Mutating a nanobody against a Microbulbifer methyltransferase

The nanobody covered a surface built mainly from a helix near the target's C-terminus and the loops beside it, including one near the N-terminus. The target was methylated-DNA--[protein]-cysteine S-methyltransferase, a DNA repair protein, from Microbulbifer.

Target sequence: MLFYQEFDTPVGQVIVAADQSSLAALCFASAIDQNRIEPSWQQHGTPLLLRCHEQLQQYFRRERREIDLPCRHVGTEFQKMVWRKLRDIPFGQTWTYGQLAHSLGRPESVRAVGQAIRANPLPIILPCHRVIGSDNSIKGHPGGAAVKESLLNFEAFGFG

Starting nanobody sequence: EVQLVESGGGLVQPGGSLRLSCAASGFTFSLYQMSWVRQAPGKGLEWVSYISPNGGWTNYADSVKGRFTISRDNSKNTLYLQMNSLRAEDTASYYCARFIIPDKNGGVWGQGTLVTVSS

A model of the two together, with the target as the first chain:
Amino acid sequence: MLFYQEFDTPVGQVIVAADQSSLAALCFASAIDQNRIEPSWQQHGTPLLLRCHEQLQQYFRRERREIDLPCRHVGTEFQKMVWRKLRDIPFGQTWTYGQLAHSLGRPESVRAVGQAIRANPLPIILPCHRVIGSDNSIKGHPGGAAVKESLLNFEAFGFG
Amino acid sequence: EVQLVESGGGLVQPGGSLRLSCAASGFTFSLYQMSWVRQAPGKGLEWVSYISPNGGWTNYADSVKGRFTISRDNSKNTLYLQMNSLRAEDTASYYCARFIIPDKNGGVWGQGTLVTVSS
């Protein structure tokens, strides 16, 4: 059973879903084709979801640089490997898709890395926005280009 | 093509006010966050202010909080920065930005407008 809540953030409204012990999904209302509330999800402000909201507020106030809450990942072993590695990219920095593939010991798998990044179930928390093209292009992101640009700009300078 | 064009800079005395404008074209302005950044002579880029796509969320650097106000008019594709109580340390080129890539020399931002605060 997953519970969800909607939160306002500087990058738009997000929907966060969790079970009793771990975060499961973060979706952007602006990217409805890529994010949807499952019919089985129940809207309820659980303690974990309230902590997530608090940490997201702290993140956007520059009081923390990462969301430190338990997460679950459902995906292939390759996807999970990519998603875990995203946490190694520091706040305010970027890696290229090639750099990420190389760091996984899979330098030939740049396209598959890109596909795994677009499938990230927990953007912001797993910082896929920190991965860009070698030409500085903004490639796919679960929240779309505008959200990814906002997150990059926020991390580059911080707000206040 | 995407364009951001800043205007409204100039010479002003300490304590004075200026209003900067940024005309945006070539993209759907209302879908994107916007920022003002500045660069003082001989210094790096400093973030000044941020506004969300619909204008519902704003924030400011501590150095300008209470003195500067960011706003946007999505019907005119225009971003604004009202600067009050100007100080000599506000002297800088001011840039309108959609985003800047932090460790690269890239992003979508304008050519800047110079603000000089001097007696």

The target's helix presented A146, E149, S150, N153 and F154, with F157 just beyond it. Its nearby loops supplied D8, T9, P10, N136 and I138. Numbering here is sequential along each chain and follows no antibody scheme.

Every structure and effect described here was computed, not measured. Each round applied two nanobody mutations to the current lead, the best design up to that point.

Round 1. In the W57→F, N59→D variant, predicted binding was about as strong as in the starting design, which remained the current lead. In CDR2, W57 had rested on target P10, and the smaller phenylalanine lay along target D8, T9 and P10. N59 had packed against target F159 and hydrogen-bonded to its backbone, whereas aspartate found no lasting partner. A gain and a loss may have cancelled.

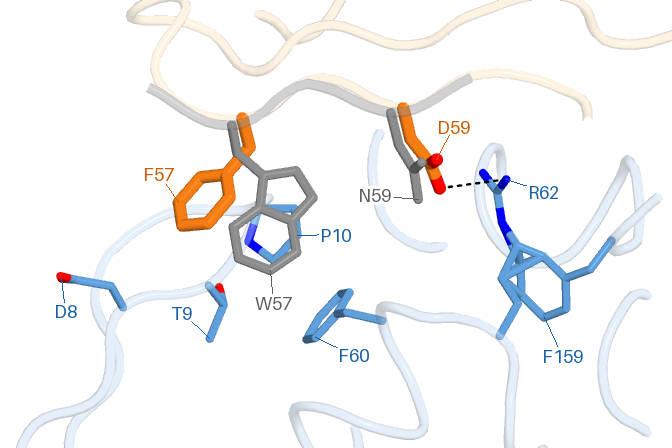
W57→F and N59→D near target D8, T9, P10 and F159, with old side chains gray, new ones orange and target residues blue. Throughout, dashed lines are the polar contacts of just the one model drawn; the text counts only contacts that most of the models share.

Round 2. Y32→F with F99→Y versus the current lead: roughly equivalent in predicted affinity, so neither was kept. CDR1 position 32 lay against target A146 and E149 with or without its hydroxyl, suggesting that the ring did the work. In CDR3, Y99 retained the packing on target I138 and E149 but not on N153. Target N153 also traded a hydrogen bond with binder S35 for one with the backbone of binder R98.

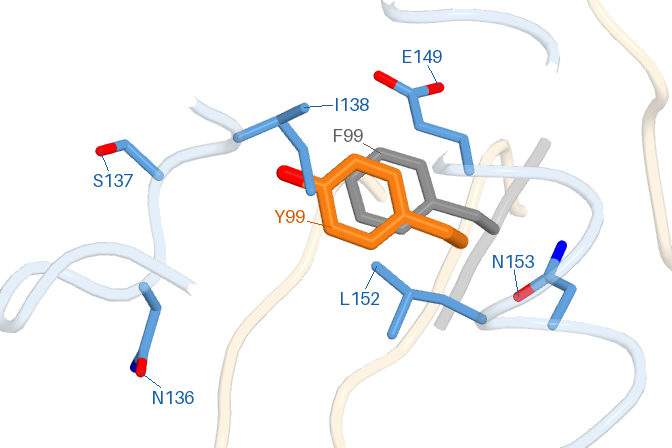
F99→Y beside target I138, E149 and N153.

Round 3. Here is what S52→H with I100→L did to this binder: it left predicted affinity about unchanged, and the current lead stood. Like serine, histidine in CDR2 only grazed the target's P10 loop. In CDR3, leucine preserved isoleucine's contact with target F157 and its backbone hydrogen bond to target N153, as suits a swap between similar hydrophobic residues.

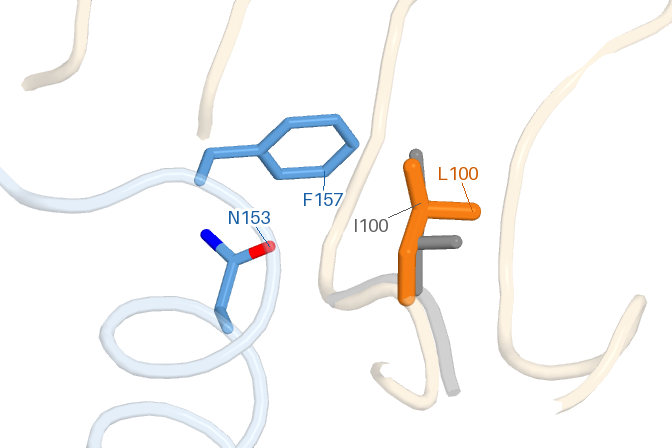
I100→L beside target N153 and F157.

Round 4. With N59→F and R98→M, the predicted interaction was severely undermined, and the pair was discarded. N59 had bonded to the backbone of target F159, and R98 in CDR3 had formed a salt bridge with target E149. The variant could not be placed reliably, so its contacts were unknown. Neither new side chain could supply those polar interactions, a plausible cause of the drop.

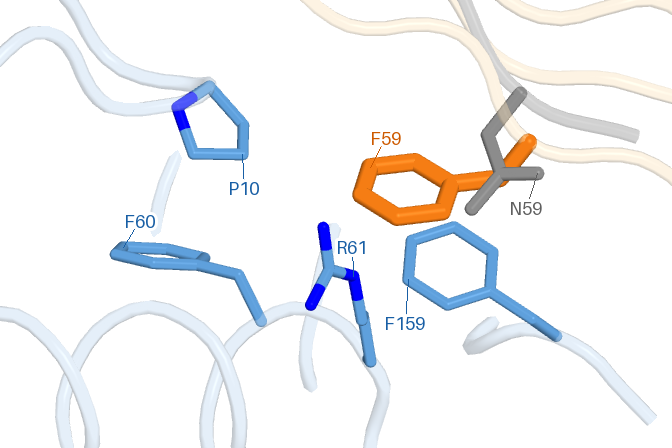
N59→F near target P10, F60, R61 and F159.

Round 5. The W57→F, F99→R variant's predicted engagement with the target intensified, and it became the current lead. F57 again spread from target P10 onto D8 and T9. R99 kept phenylalanine's packing on target I138 and E149, gave up that on N153, and added a hydrogen bond to the backbone of target N136. Arginine can serve both roles because its long stem ends in hydrogen-bond donors. Round 1 hints that R99 mattered more than F57, but the pose also shifted and rearranged other contacts, leaving the credit uncertain.

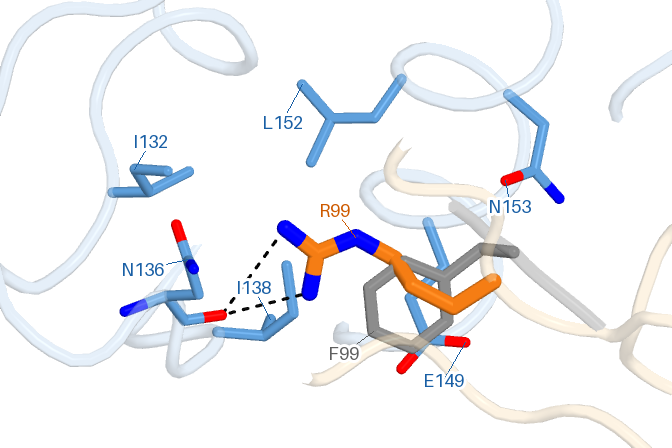
F99→R among target N136, I138, E149 and N153.

Round 6. The I100→F, K104→R variant was predicted to bind less tightly than the current lead and was set aside. F100 still met target F157 but lacked isoleucine's packing and backbone hydrogen bond with target N153. Position 104, also in CDR3, had no stable contact before or after. The loss at target N153 may explain the result, though neither mutation was tested alone.

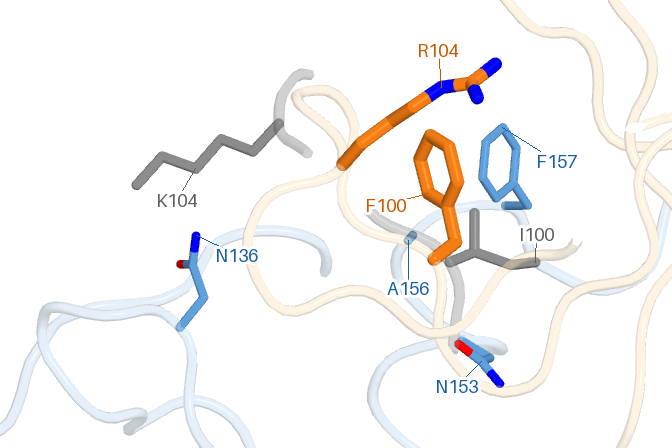
I100→F and K104→R near target N136, N153 and F157.

Round 7. In the R99→H, I100→N variant, predicted binding was far weaker than in the current lead, which was retained. No dependable model of the complex emerged. Histidine may have been too short to reach the backbone of target N136 as arginine had, and polar asparagine was probably a poor substitute for isoleucine against target F157.

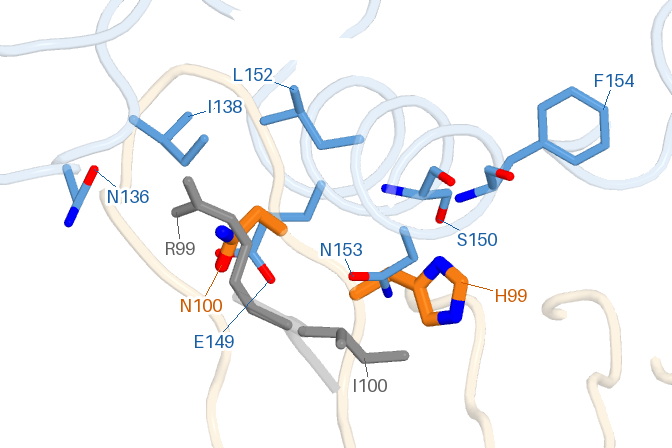
R99→H and I100→N, laid onto the earlier design's pose, near target N136, I138, E149 and N153.

Round 8. S52→F with I101→S versus the current lead: far weaker by prediction, and not carried forward. S52 had sat against target P10, and I101 in CDR3 against target N136. The variant's placement was too uncertain to show new contacts. A bulky ring may have crowded the first site, or serine may have removed useful packing from the second.

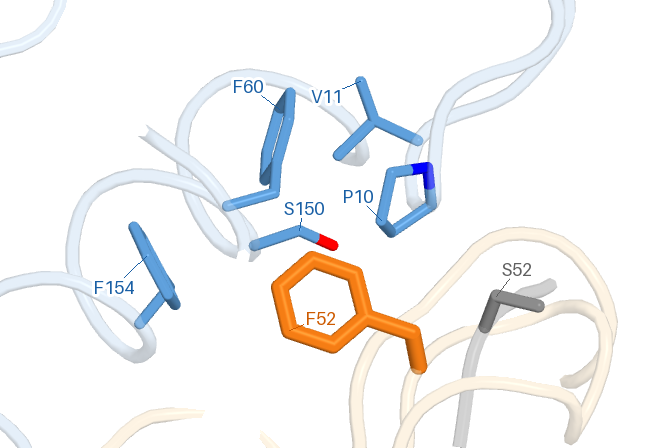
S52→F near target P10, V11 and F154.

Round 9. Y50→Q with F57→Y lowered this binder's predicted affinity, so the current lead stayed. In CDR2, Y50 had leaned on target P10, while glutamine contacted target F159 instead. Y57 kept the packing along target D8, T9 and P10 and added a hydrogen bond to the backbone of D8. Aromatic rings stack well on proline, so losing the ring at 50 may have cost more than the new bond returned.

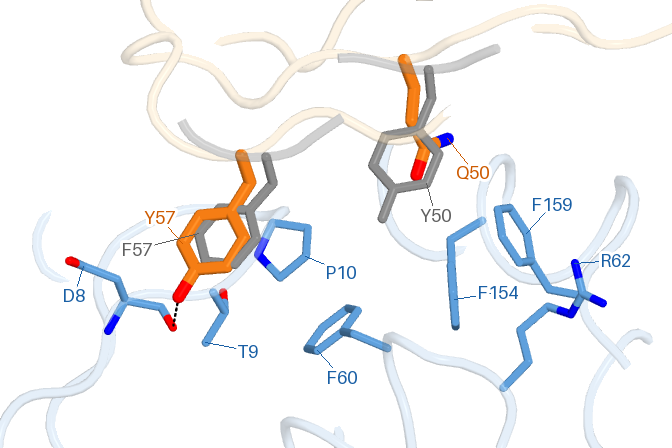
F57→Y and Y50→Q near target D8, T9, P10 and F159.

Round 10. With F57→M and P102→M, the modelled interaction was undermined, and both were dropped. M57 touched target D8, T9 and P10 just as phenylalanine had. In CDR3, M102 settled against target F157, which proline had only brushed. These contacts did not explain the decline, although losing a flat ring or proline's stiffening of the loop might.

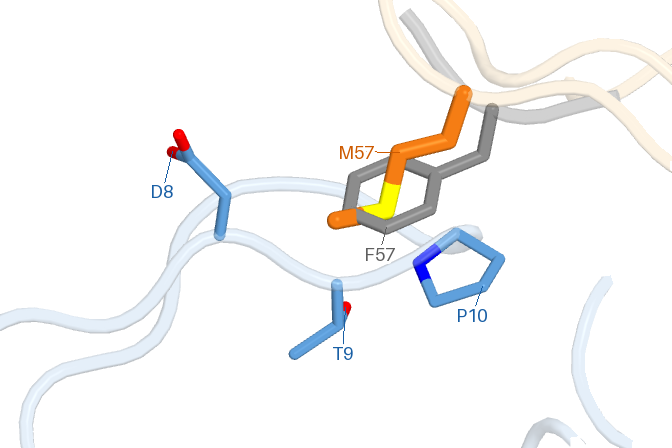
F57→M beside target D8, T9 and P10.

Round 11. The Y32→T, R98→Y variant's predicted engagement faded sharply, leaving the current lead in place. Y32 had covered target A146 and E149, while R98 had paired with the charge of target E149 and bonded through its backbone to target N153. The variant had no trustworthy pose. As in round 4, a large loss accompanied removal of R98, suggesting that its salt bridge mattered, though the smaller residue at 32 could also have contributed.

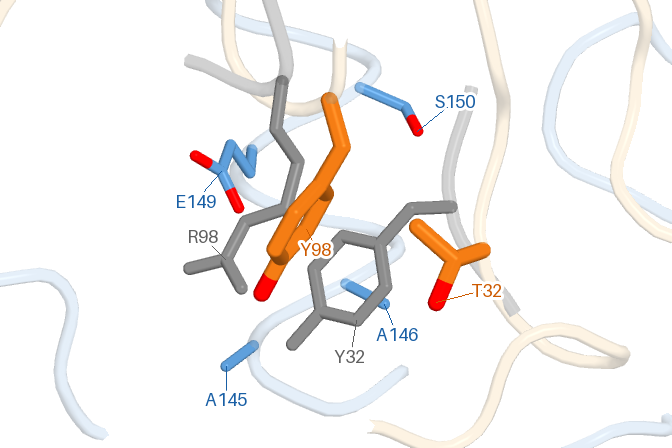
Y32→T and R98→Y near target A146, E149 and S150.

Round 12. The Q33→L, I100→F variant was predicted to bind far more tightly than the current lead and replaced it. In CDR1, Q33 had contacted only target S150. Leucine kept that contact, reached target P10 and F154, and added a backbone hydrogen bond to target N153. Those two nonpolar rings plausibly suited leucine better than an amide. F100 lay on target F157 and, unlike in round 6, kept the backbone bond to target N153, to which binder S35 also bonded again. The contrast with round 6 points toward L33, although that round also changed position 104.

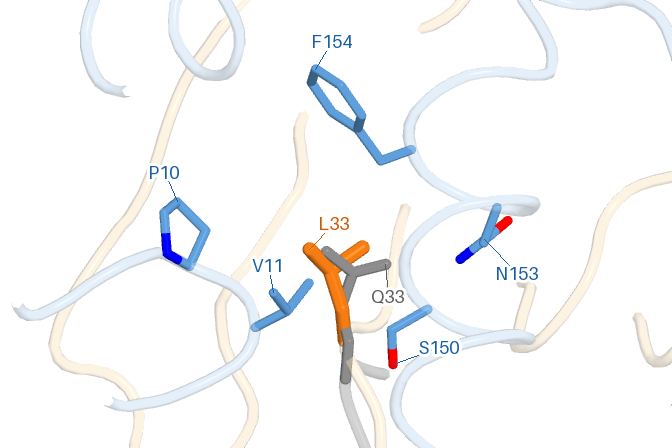
Q33→L among target P10, S150, N153 and F154.

Round 13. In the L33→F, F100→W variant, predicted binding was far weaker than in the current lead, and neither mutation was adopted. F33 still reached target P10, S150 and F154, and W100 still met target F157. Both positions, however, lost their backbone hydrogen bonds to target N153. The larger rings may have held the binder's backbone away from the helix.

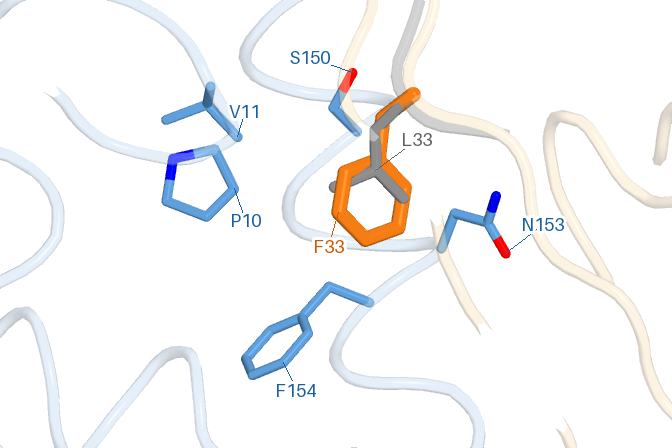
L33→F among target P10, S150, N153 and F154.

Round 14. L33→V with G106→D versus the current lead: far weaker in predicted affinity, and discarded. The shorter valine kept target S150 but lost P10, F154 and the backbone bond to N153. In CDR3, D106 hydrogen-bonded to target N136, which glycine had scarcely reached, but binder R99 and N105 lost their own bonds to that residue. Either site could account for the drop, which a new salt bridge from R99 to target E149 did not prevent.

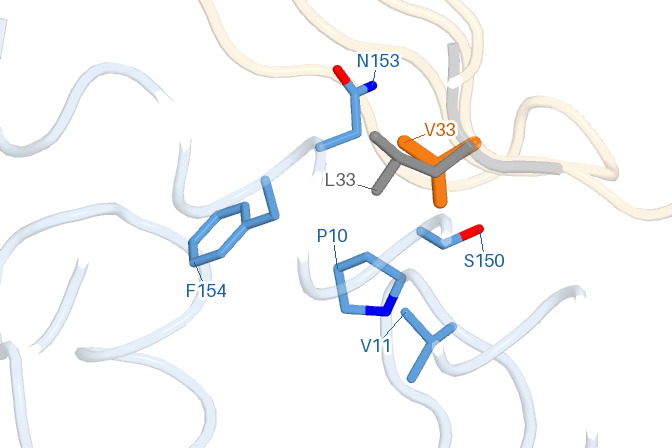
L33→V among target P10, S150, N153 and F154.

Round 15. Here is what L33→G with F100→I did: it greatly lowered predicted affinity, so the current lead held. No reliable complex was available for comparing contacts. Isoleucine at 100 had served against target F157 in earlier leads, which casts more suspicion on glycine, a flexible residue with no side chain to offer target P10 and F154.

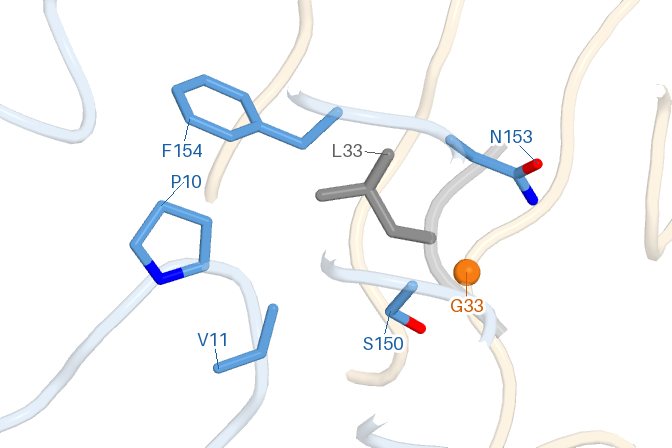
L33→G among target P10, S150, N153 and F154.

Round 16. With M34→Q and N105→Q, the predicted interaction was essentially undisturbed, and the current lead was kept. CDR1 position 34 only skimmed target N153 in either form. In CDR3, N105's backbone hydrogen bond to target N136 gave way to glancing contact with target D135 and N136, suggesting that this bond was dispensable.

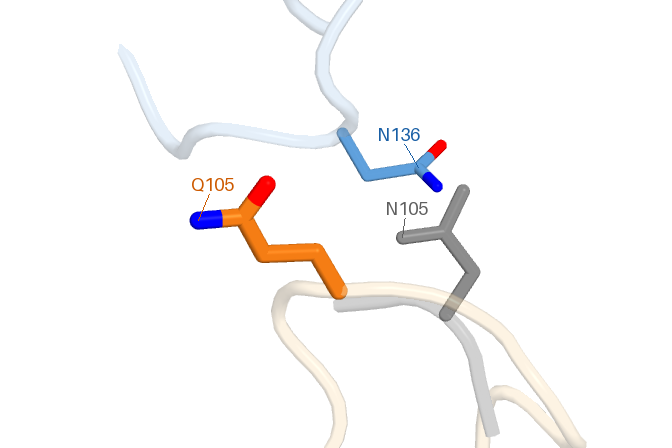
N105→Q beside target N136.

The best design overall came from round 12 and carried Q33→L, W57→F, F99→R and I100→F. Its interface was modelled with confidence, and its predicted binding was far better than that of the starting nanobody.

Final nanobody sequence: EVQLVESGGGLVQPGGSLRLSCAASGFTFSLYLMSWVRQAPGKGLEWVSYISPNGGFTNYADSVKGRFTISRDNSKNTLYLQMNSLRAEDTASYYCARRFIPDKNGGVWGQGTLVTVSS

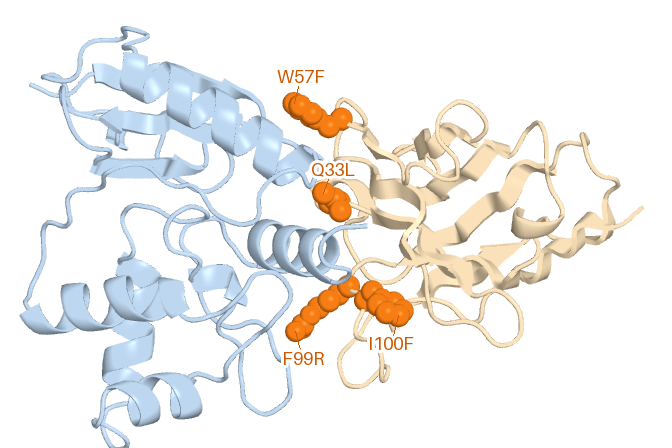
The whole final complex, with the target pale blue, the binder pale orange and side chains that differ from the start as orange spheres.

Because mutations came in pairs, the preferences of individual positions remain inferences. The predictions favored a medium-sized hydrophobic residue, leucine, at binder position 33, reaching target P10 and F154. They favored arginine at 98 to pair with target E149, and arginine at 99 to reach the backbone of target N136. Binder position 100 suited a hydrophobic side chain against target F157, provided its backbone still bonded to target N153. Around target P10, the favored binder residues were aromatic at 50 and 57, with serine retained at 52.

The predictions argued against removing the charge at binder position 98, enlarging or shrinking L33, and placing tryptophan or asparagine at 100. Above all, they favored nonpolar packing that left the hydrogen bonds to target N153 intact.